# Designing a nanobody against a GNAT family acetyltransferase

Target sequence: MIQKRKIRKATLDDIANIQNITKITWNQTYEGLIPSEIQDKFIESAYSNENMEKRVRHSLFLVATVNDRVIGFANFFLRESEAILGAMYISPNEQGKGFGSEILAAALEDLKGVSKIYVEVENGNKTGEAFYQAKGFSLLEEYEDDFYGHILKTKRMVLDNSN

Starting nanobody (numbered sequentially, not by an antibody scheme): QVQLVESGGGLVQAGGSLRLSCAASGSISSFDMVGWYRQAPGKQRELVAVIFSDGRTIYADSVEGRSTISSDNAKNTVYLQLSSLKPEDTAVYYCNAGNGSGGPLSRINAYWGQGTQVTVSS

A model of the two together, with the target as the first chain:
Amino acid sequence: MIQKRKIRKATLDDIANIQNITKITWNQTYEGLIPSEIQDKFIESAYSNENMEKRVRHSLFLVATVNDRVIGFANFFLRESEAILGAMYISPNEQGKGFGSEILAAALEDLKGVSKIYVEVENGNKTGEAFYQAKGFSLLEEYEDDFYGHILKTKRMVLDNSN
Amino acid sequence: QVQLVESGGGLVQAGGSLRLSCAASGSISSFDMVGWYRQAPGKQRELVAVIFSDGRTIYADSVEGRSTISSDNAKNTVYLQLSSLKPEDTAVYYCNAGNGSGGPLSRINAYWGQGTQVTVSS
């Protein structure tokens, strides 16, 4: 069976699938870093139907599909001549198959007027860091926060998209 | 572009109370979350509390039961009420407003205030 892969803009009909992918990927990504109670509260609020509708309508929001099933997404917030990659999540079963590259490539088509793109990568996410480095992102700063007794380290990275 | 200004800090005796304010120059309701952070000398910045646009809240263990975060959207202001203050609460308190897509510690796509000093004397 040939798999039909697509990158497209999200619609309101995609919100439930995006919420499910977020729950799965947060549990995988942040286990041992963010308490599960806090994860649940955050997901229920920040990824509520109301907030998701705002993001789909008011940000660059892309989904990746396989045979019309949503298997990943990314959203970009635009601020004048800069963009911020707020989240990029690929379902665990679909990771390592190039969907992140396809999403970023599609986003860059819509971001041609943007000079800089920023992303955050948490400590321990070596795969994500390597992905952004390979795409030309460079380290801008590192910072640490104390969260429930854990020192969490974050790397802020930037892609120069001018010219 | 949004500017955030913290106020309400100062010197207070242990056991006392303060209400911190974070006033925004633009609409606070356009953000998914507003958070309060603090940084004491020689320590990492730590989360204190978050309020989301749906009214739900998250508190750090160090202030749970002694703090309340709330919002007044008509005044574009978020408040942090601190009570039963301890010398360990001495810090610069910062507010931050942004989109919560990257998690509660995400600093990306967020605006930060310059901070307000809280000093708790024994």

Every structure and outcome here comes from a computer prediction, and none has been measured.

## CDR3 and CDR2 side chains

Round 1 swaps the binder's asparagine 109 to glutamine. This CDR3 residue rests against the target's Phe77. With glutamine, predicted binding comes out far weaker than for the starting design, which remains the incumbent, the best so far. Gln109 loses Phe77 and only grazes nearby target residues such as Arg79 and Ile84. The amide is unchanged, so the extra length is the likely problem.

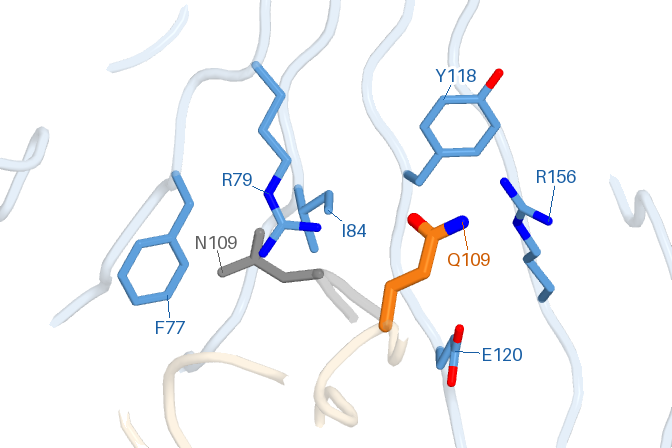
Asparagine 109 to glutamine near the target's Phe77, Arg79 and Ile84, with the old side chain gray, the new one orange and target residues blue. Dashes in these pictures mark polar contacts in a single prediction; a bond that most other predictions lack is treated as absent in the text.

Round 2 changes phenylalanine 52 to tyrosine in CDR2, where the ring lies against the target's Phe42, Ser45 and Ala46. The variant is predicted to bind much more loosely and is dropped. No reliable bound arrangement emerges, so I can only infer that this helical surface has no room or partner for the added hydroxyl.

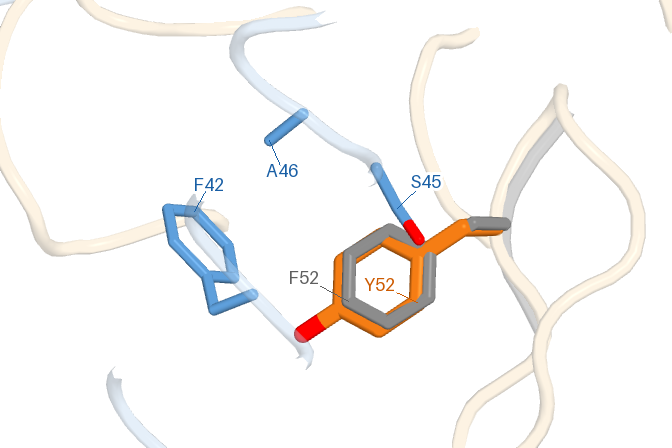
Phenylalanine 52 to tyrosine, overlaid on the earlier pose, beside the target's Phe42, Ser45 and Ala46.

Round 3 takes leucine 105 to phenylalanine. The CDR3 leucine touches the target's Asp145, Phe147 and Leu152. This variant is the stronger predicted binder and becomes the incumbent. Phe105 keeps the target's Phe147 and Leu152 and reaches Ile34, Phe42 and Tyr148, while the binder's Gly102 gains a backbone hydrogen bond to the target's Tyr89. A larger, flat side chain probably fills this aromatic patch better.

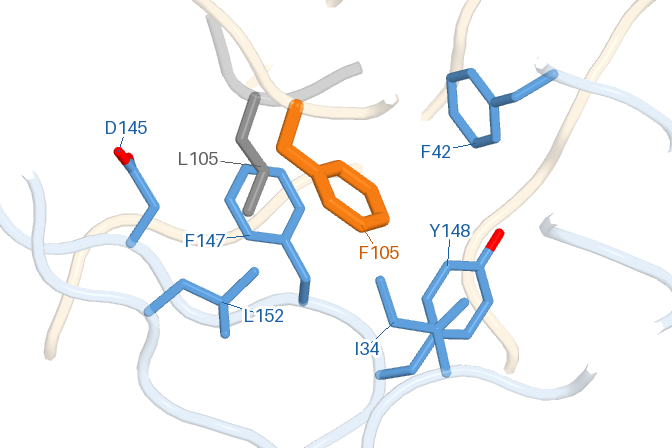
Leucine 105 to phenylalanine among the target's Ile34, Phe42, Phe147, Tyr148 and Leu152.

Round 4 trims isoleucine 58 to valine, at a CDR2 position contacting the target's Ile38, Lys41 and Phe42. Predicted affinity is roughly preserved, and the incumbent stays. Valine reaches the same residues, so isoleucine's extra carbon seems to add little.

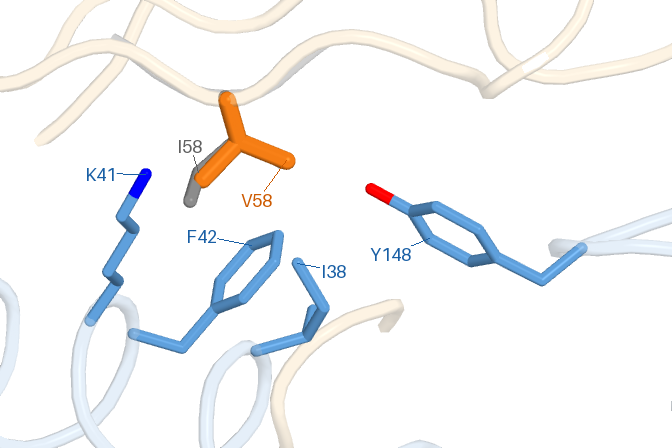
Isoleucine 58 to valine beside the target's Ile38, Lys41 and Phe42.

Round 5 tries isoleucine 108 to valine in CDR3. The isoleucine sits on the target's strand residues Ile84, Tyr118, Val119 and Glu120, and its backbone hydrogen-bonds to Glu120. With valine, computed binding is about equal to the incumbent's, and the swap is not kept. Val108 gives up Tyr118 but holds the rest and adds a backbone hydrogen bond to the target's Arg156, which may offset the loss.

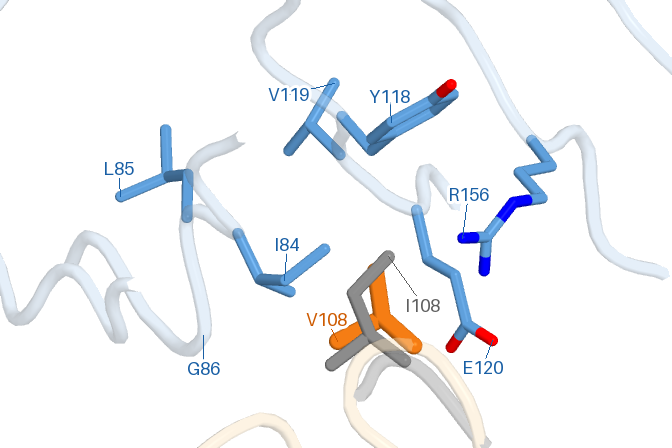
Isoleucine 108 to valine against the target's Ile84, Tyr118, Val119 and Glu120.

## Around the target's Phe42 and Phe147

Round 6 pairs serine 53 to glutamine with phenylalanine 105 to glutamine. In the incumbent, CDR2's Ser53 just brushes the target's Asn51, while Phe105 occupies the aromatic patch. The pair is predicted to bind far more loosely and is discarded. There is no dependable pose to inspect. A polar amide seems a poor match for Phe105's greasy surroundings, but either swap could be responsible.

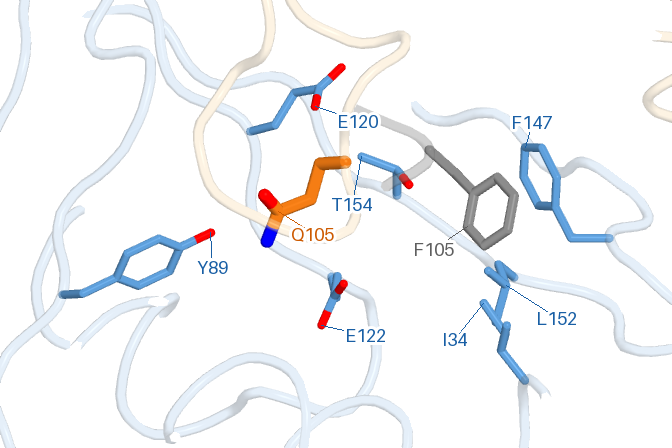
Phenylalanine 105 to glutamine, overlaid on the earlier pose, near the target's Ile34, Phe147 and Leu152.

Round 7 revisits the same sites and contacts with serine 53 to valine and phenylalanine 105 to isoleucine. This variant is a much weaker predicted binder than the incumbent, which stands. Again the pose is uncertain. Leucine was tolerated at 105, so isoleucine's branching beside the backbone may fit badly, or position 53 may need its small, polar serine.

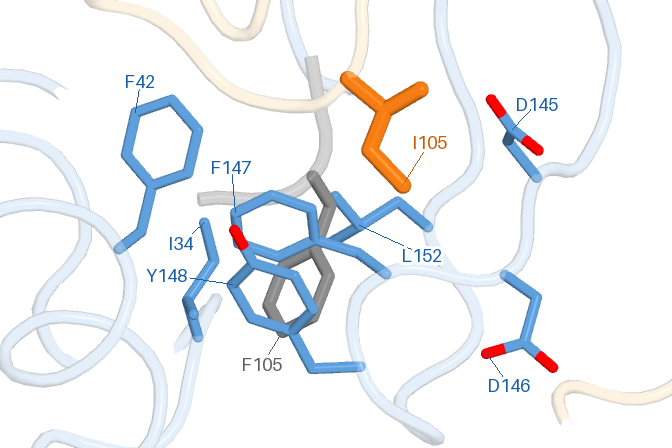
Phenylalanine 105 to isoleucine near the target's Phe42, Phe147, Tyr148 and Leu152.

Round 8 combines isoleucine 58 to valine with glycine 103 to asparagine. Ile58 lies on the target's Ile38, Lys41 and Phe42, and CDR3's Gly103 skims Trp26, Tyr30 and Tyr89. Predicted affinity climbs, and both swaps enter the incumbent. Asn103 hydrogen-bonds to the target's Thr154, and Val58 adds Tyr148 to its contacts. Valine alone made little difference in round 4, so the asparagine, offering a polar group that glycine lacks, probably drives the gain.

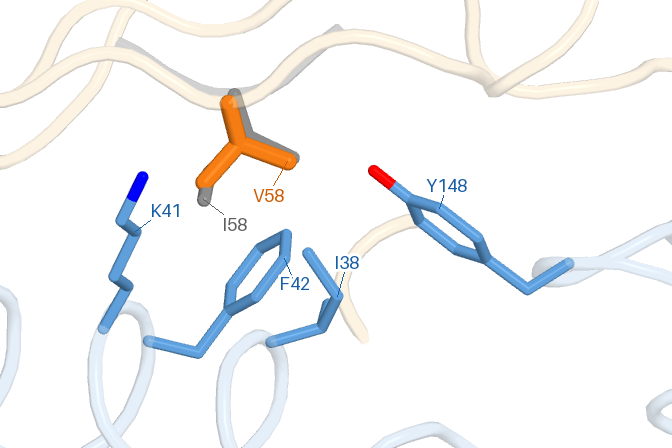
Isoleucine 58 to valine beside the target's Ile38, Lys41, Phe42 and Tyr148.

## Along the CDR3 loop

Round 9 makes proline 104 to valine and arginine 107 to lysine. The proline nestles against the target's Phe42 and Phe147. The arginine forms a salt bridge with Asp145, leans on Tyr143 and hydrogen-bonds to Glu120 through its backbone. With both swaps, modelled binding comes out far weaker, and neither is kept. Lys107 reproduces the arginine's contacts, whereas Val104 trades the target's Phe147 for Trp26 and Tyr30. That makes me suspect the loss of proline's rigid ring, though the swaps are not tested separately.

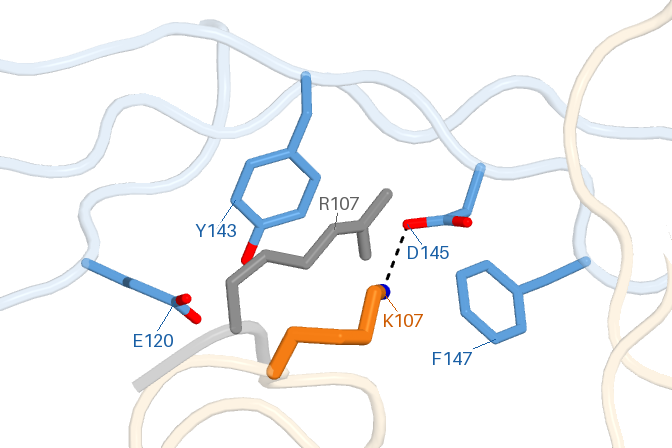
Arginine 107 to lysine beside the target's Glu120, Tyr143 and Asp145.

Round 10 changes glycine 100 to leucine. The glycine makes only glancing contact with the target's Ala46, Tyr47 and Arg55. The variant is predicted to bind much more loosely, so glycine stays. Leu100 settles against the target's Ala46, but in CDR1, Asp32 loses the target's Asn51 and Met33 loses Phe42. The added bulk may nudge that loop away, or CDR3 may need glycine's flexibility here.

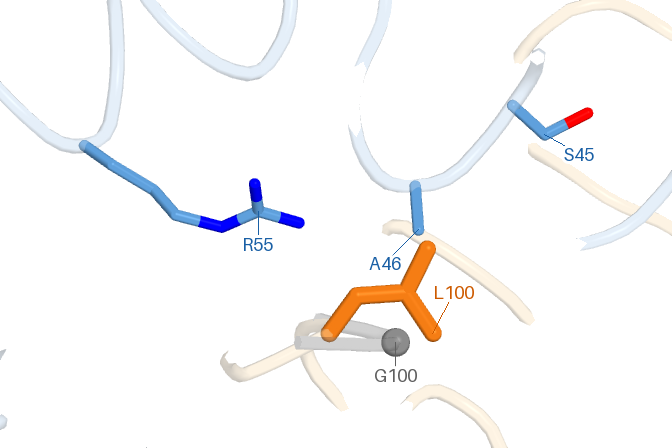
Glycine 100 to leucine near the target's Ser45, Ala46 and Arg55.

Round 11 swaps arginine 107 to isoleucine, at the position that engages the target's Glu120, Tyr143 and Asp145. This is a far weaker predicted binder, and the incumbent holds. Ile107 makes no consistent contact with the target. A short, uncharged side chain cannot replace the salt bridge, and even the backbone hydrogen bond disappears, suggesting that the arginine helps seat the loop.

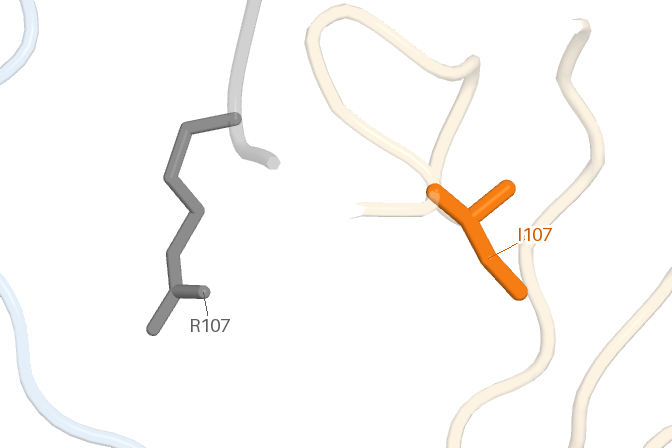
Arginine 107 to isoleucine, with the old binder overlaid on the new pose and no target residue close enough to draw.

Round 12 joins phenylalanine 105 to tyrosine with serine 106 to aspartate. In the current incumbent, Phe105 lies along the target's Asp145, Asp146 and Phe147, and Ser106 hydrogen-bonds to Glu120. Predicted affinity falls sharply, and the pair is set aside. No trustworthy pose results. Aspartate would put a negative charge beside the target's Glu120, a plausible cause, but the tyrosine hydroxyl could also contribute.

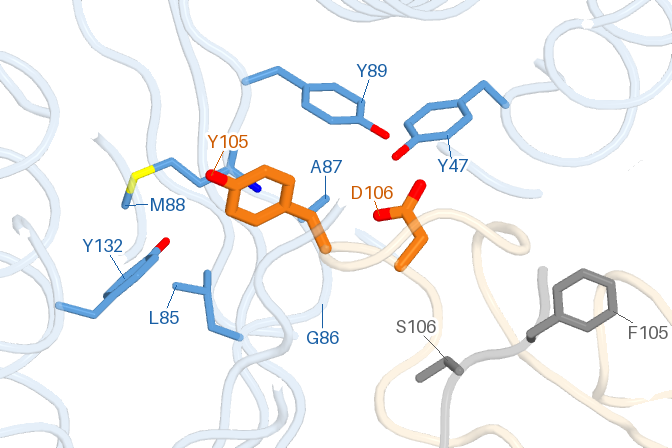
Phenylalanine 105 to tyrosine and serine 106 to aspartate, overlaid on the earlier pose, near the target's Tyr47, Ala87 and Tyr89.

Round 13 takes arginine 107 to glutamate, reversing the charge that pairs with the target's Asp145. With glutamate, computed binding comes out far weaker, so arginine remains. The complex has no well-defined arrangement. Repulsion from the target's Asp145 and Glu120 is the likely reason, consistent with lysine keeping this position's contacts and isoleucine losing them.

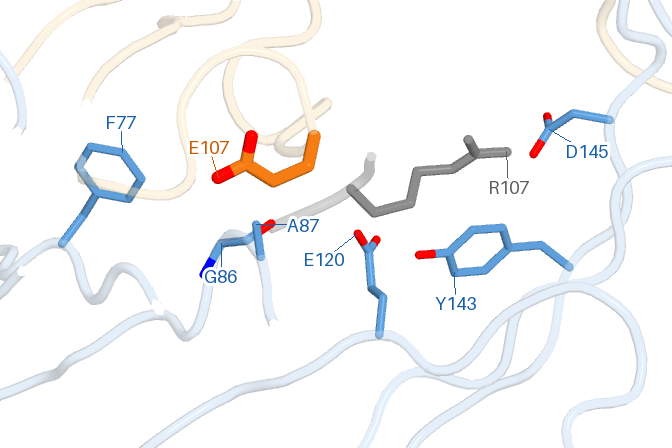
Arginine 107 to glutamate, overlaid on the earlier pose, near the target's Glu120, Tyr143 and Asp145.

## The contacts shared by CDR2 and CDR3

Round 14 changes valine 58 to leucine. The valine touches the target's Ile38, Lys41, Phe42 and Tyr148. The variant is predicted to bind about as well as the incumbent, which keeps its place. Leu58 retains all of these except Tyr148, so this site appears to accept several aliphatic shapes.

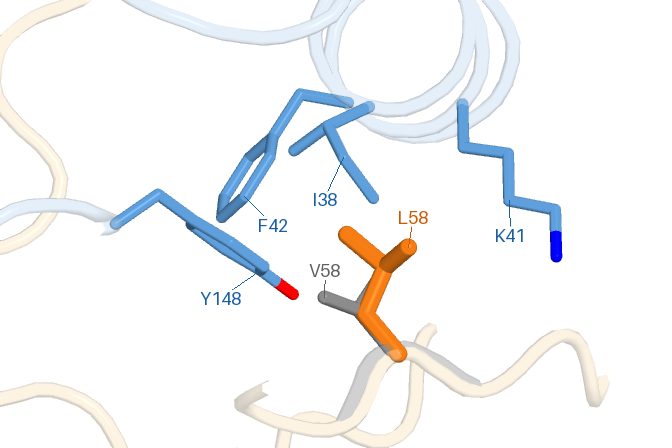
Valine 58 to leucine beside the target's Ile38, Lys41, Phe42 and Tyr148.

Round 15 combines phenylalanine 52 to glycine with proline 104 to threonine. Both original residues press on the target's Phe42, with Phe52 also reaching Ser45 and Pro104 reaching Phe147. This variant is much the weaker predicted binder and is not kept. No credible pose is found. Glycine removes an aromatic surface and threonine loosens the loop, and either could explain the drop.

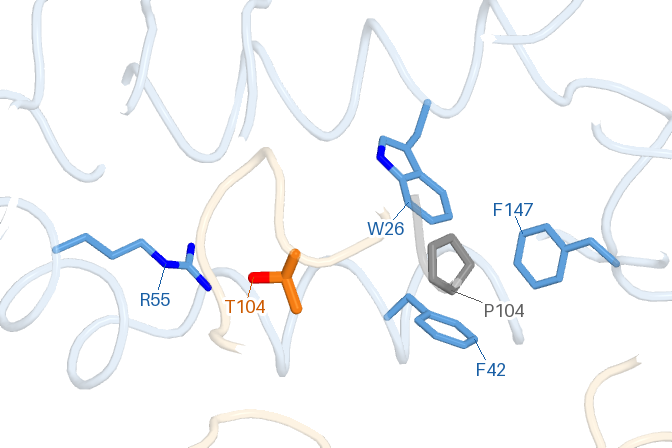
Proline 104 to threonine, overlaid on the earlier pose, near the target's Trp26, Phe42 and Phe147.

## What this target wants from a binder

The best design is the round 8 incumbent, carrying Val58, Asn103 and Phe105. It has a confidently modelled interface and is predicted to bind far better than the starting nanobody.

Final sequence: QVQLVESGGGLVQAGGSLRLSCAASGSISSFDMVGWYRQAPGKQRELVAVIFSDGRTVYADSVEGRSTISSDNAKNTVYLQLSSLKPEDTAVYYCNAGNGSGNPFSRINAYWGQGTQVTVSS

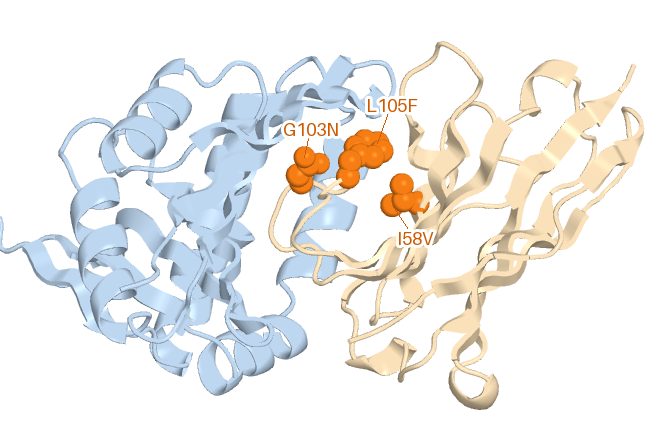
The final complex, with the target pale blue, the binder pale orange and the side chains changed from the start as orange spheres.

The predictions favor nonpolar contact around the target's Phe42 and Phe147, supplied by the binder's Phe52, Pro104 and Phe105. Phenylalanine beats leucine at 105, while the case for proline rests on paired swaps. Binder position 58 accepts isoleucine, valine or leucine, and 108 accepts isoleucine or valine.

Along the target's strands, they favor well-placed polar groups from the binder: Asn103 toward Thr154, Ser106 toward Glu120, and the long, positive Arg107 toward Asp145. The short Asn109 suits the target's Phe77.

They disfavor tyrosine at binder position 52, leucine in place of Gly100, glutamine at 109, and isoleucine or glutamate at 107. Acid at 106, replacements for Ser53, and glutamine, isoleucine or tyrosine at 105 are also suspect, though each was tried only alongside another swap.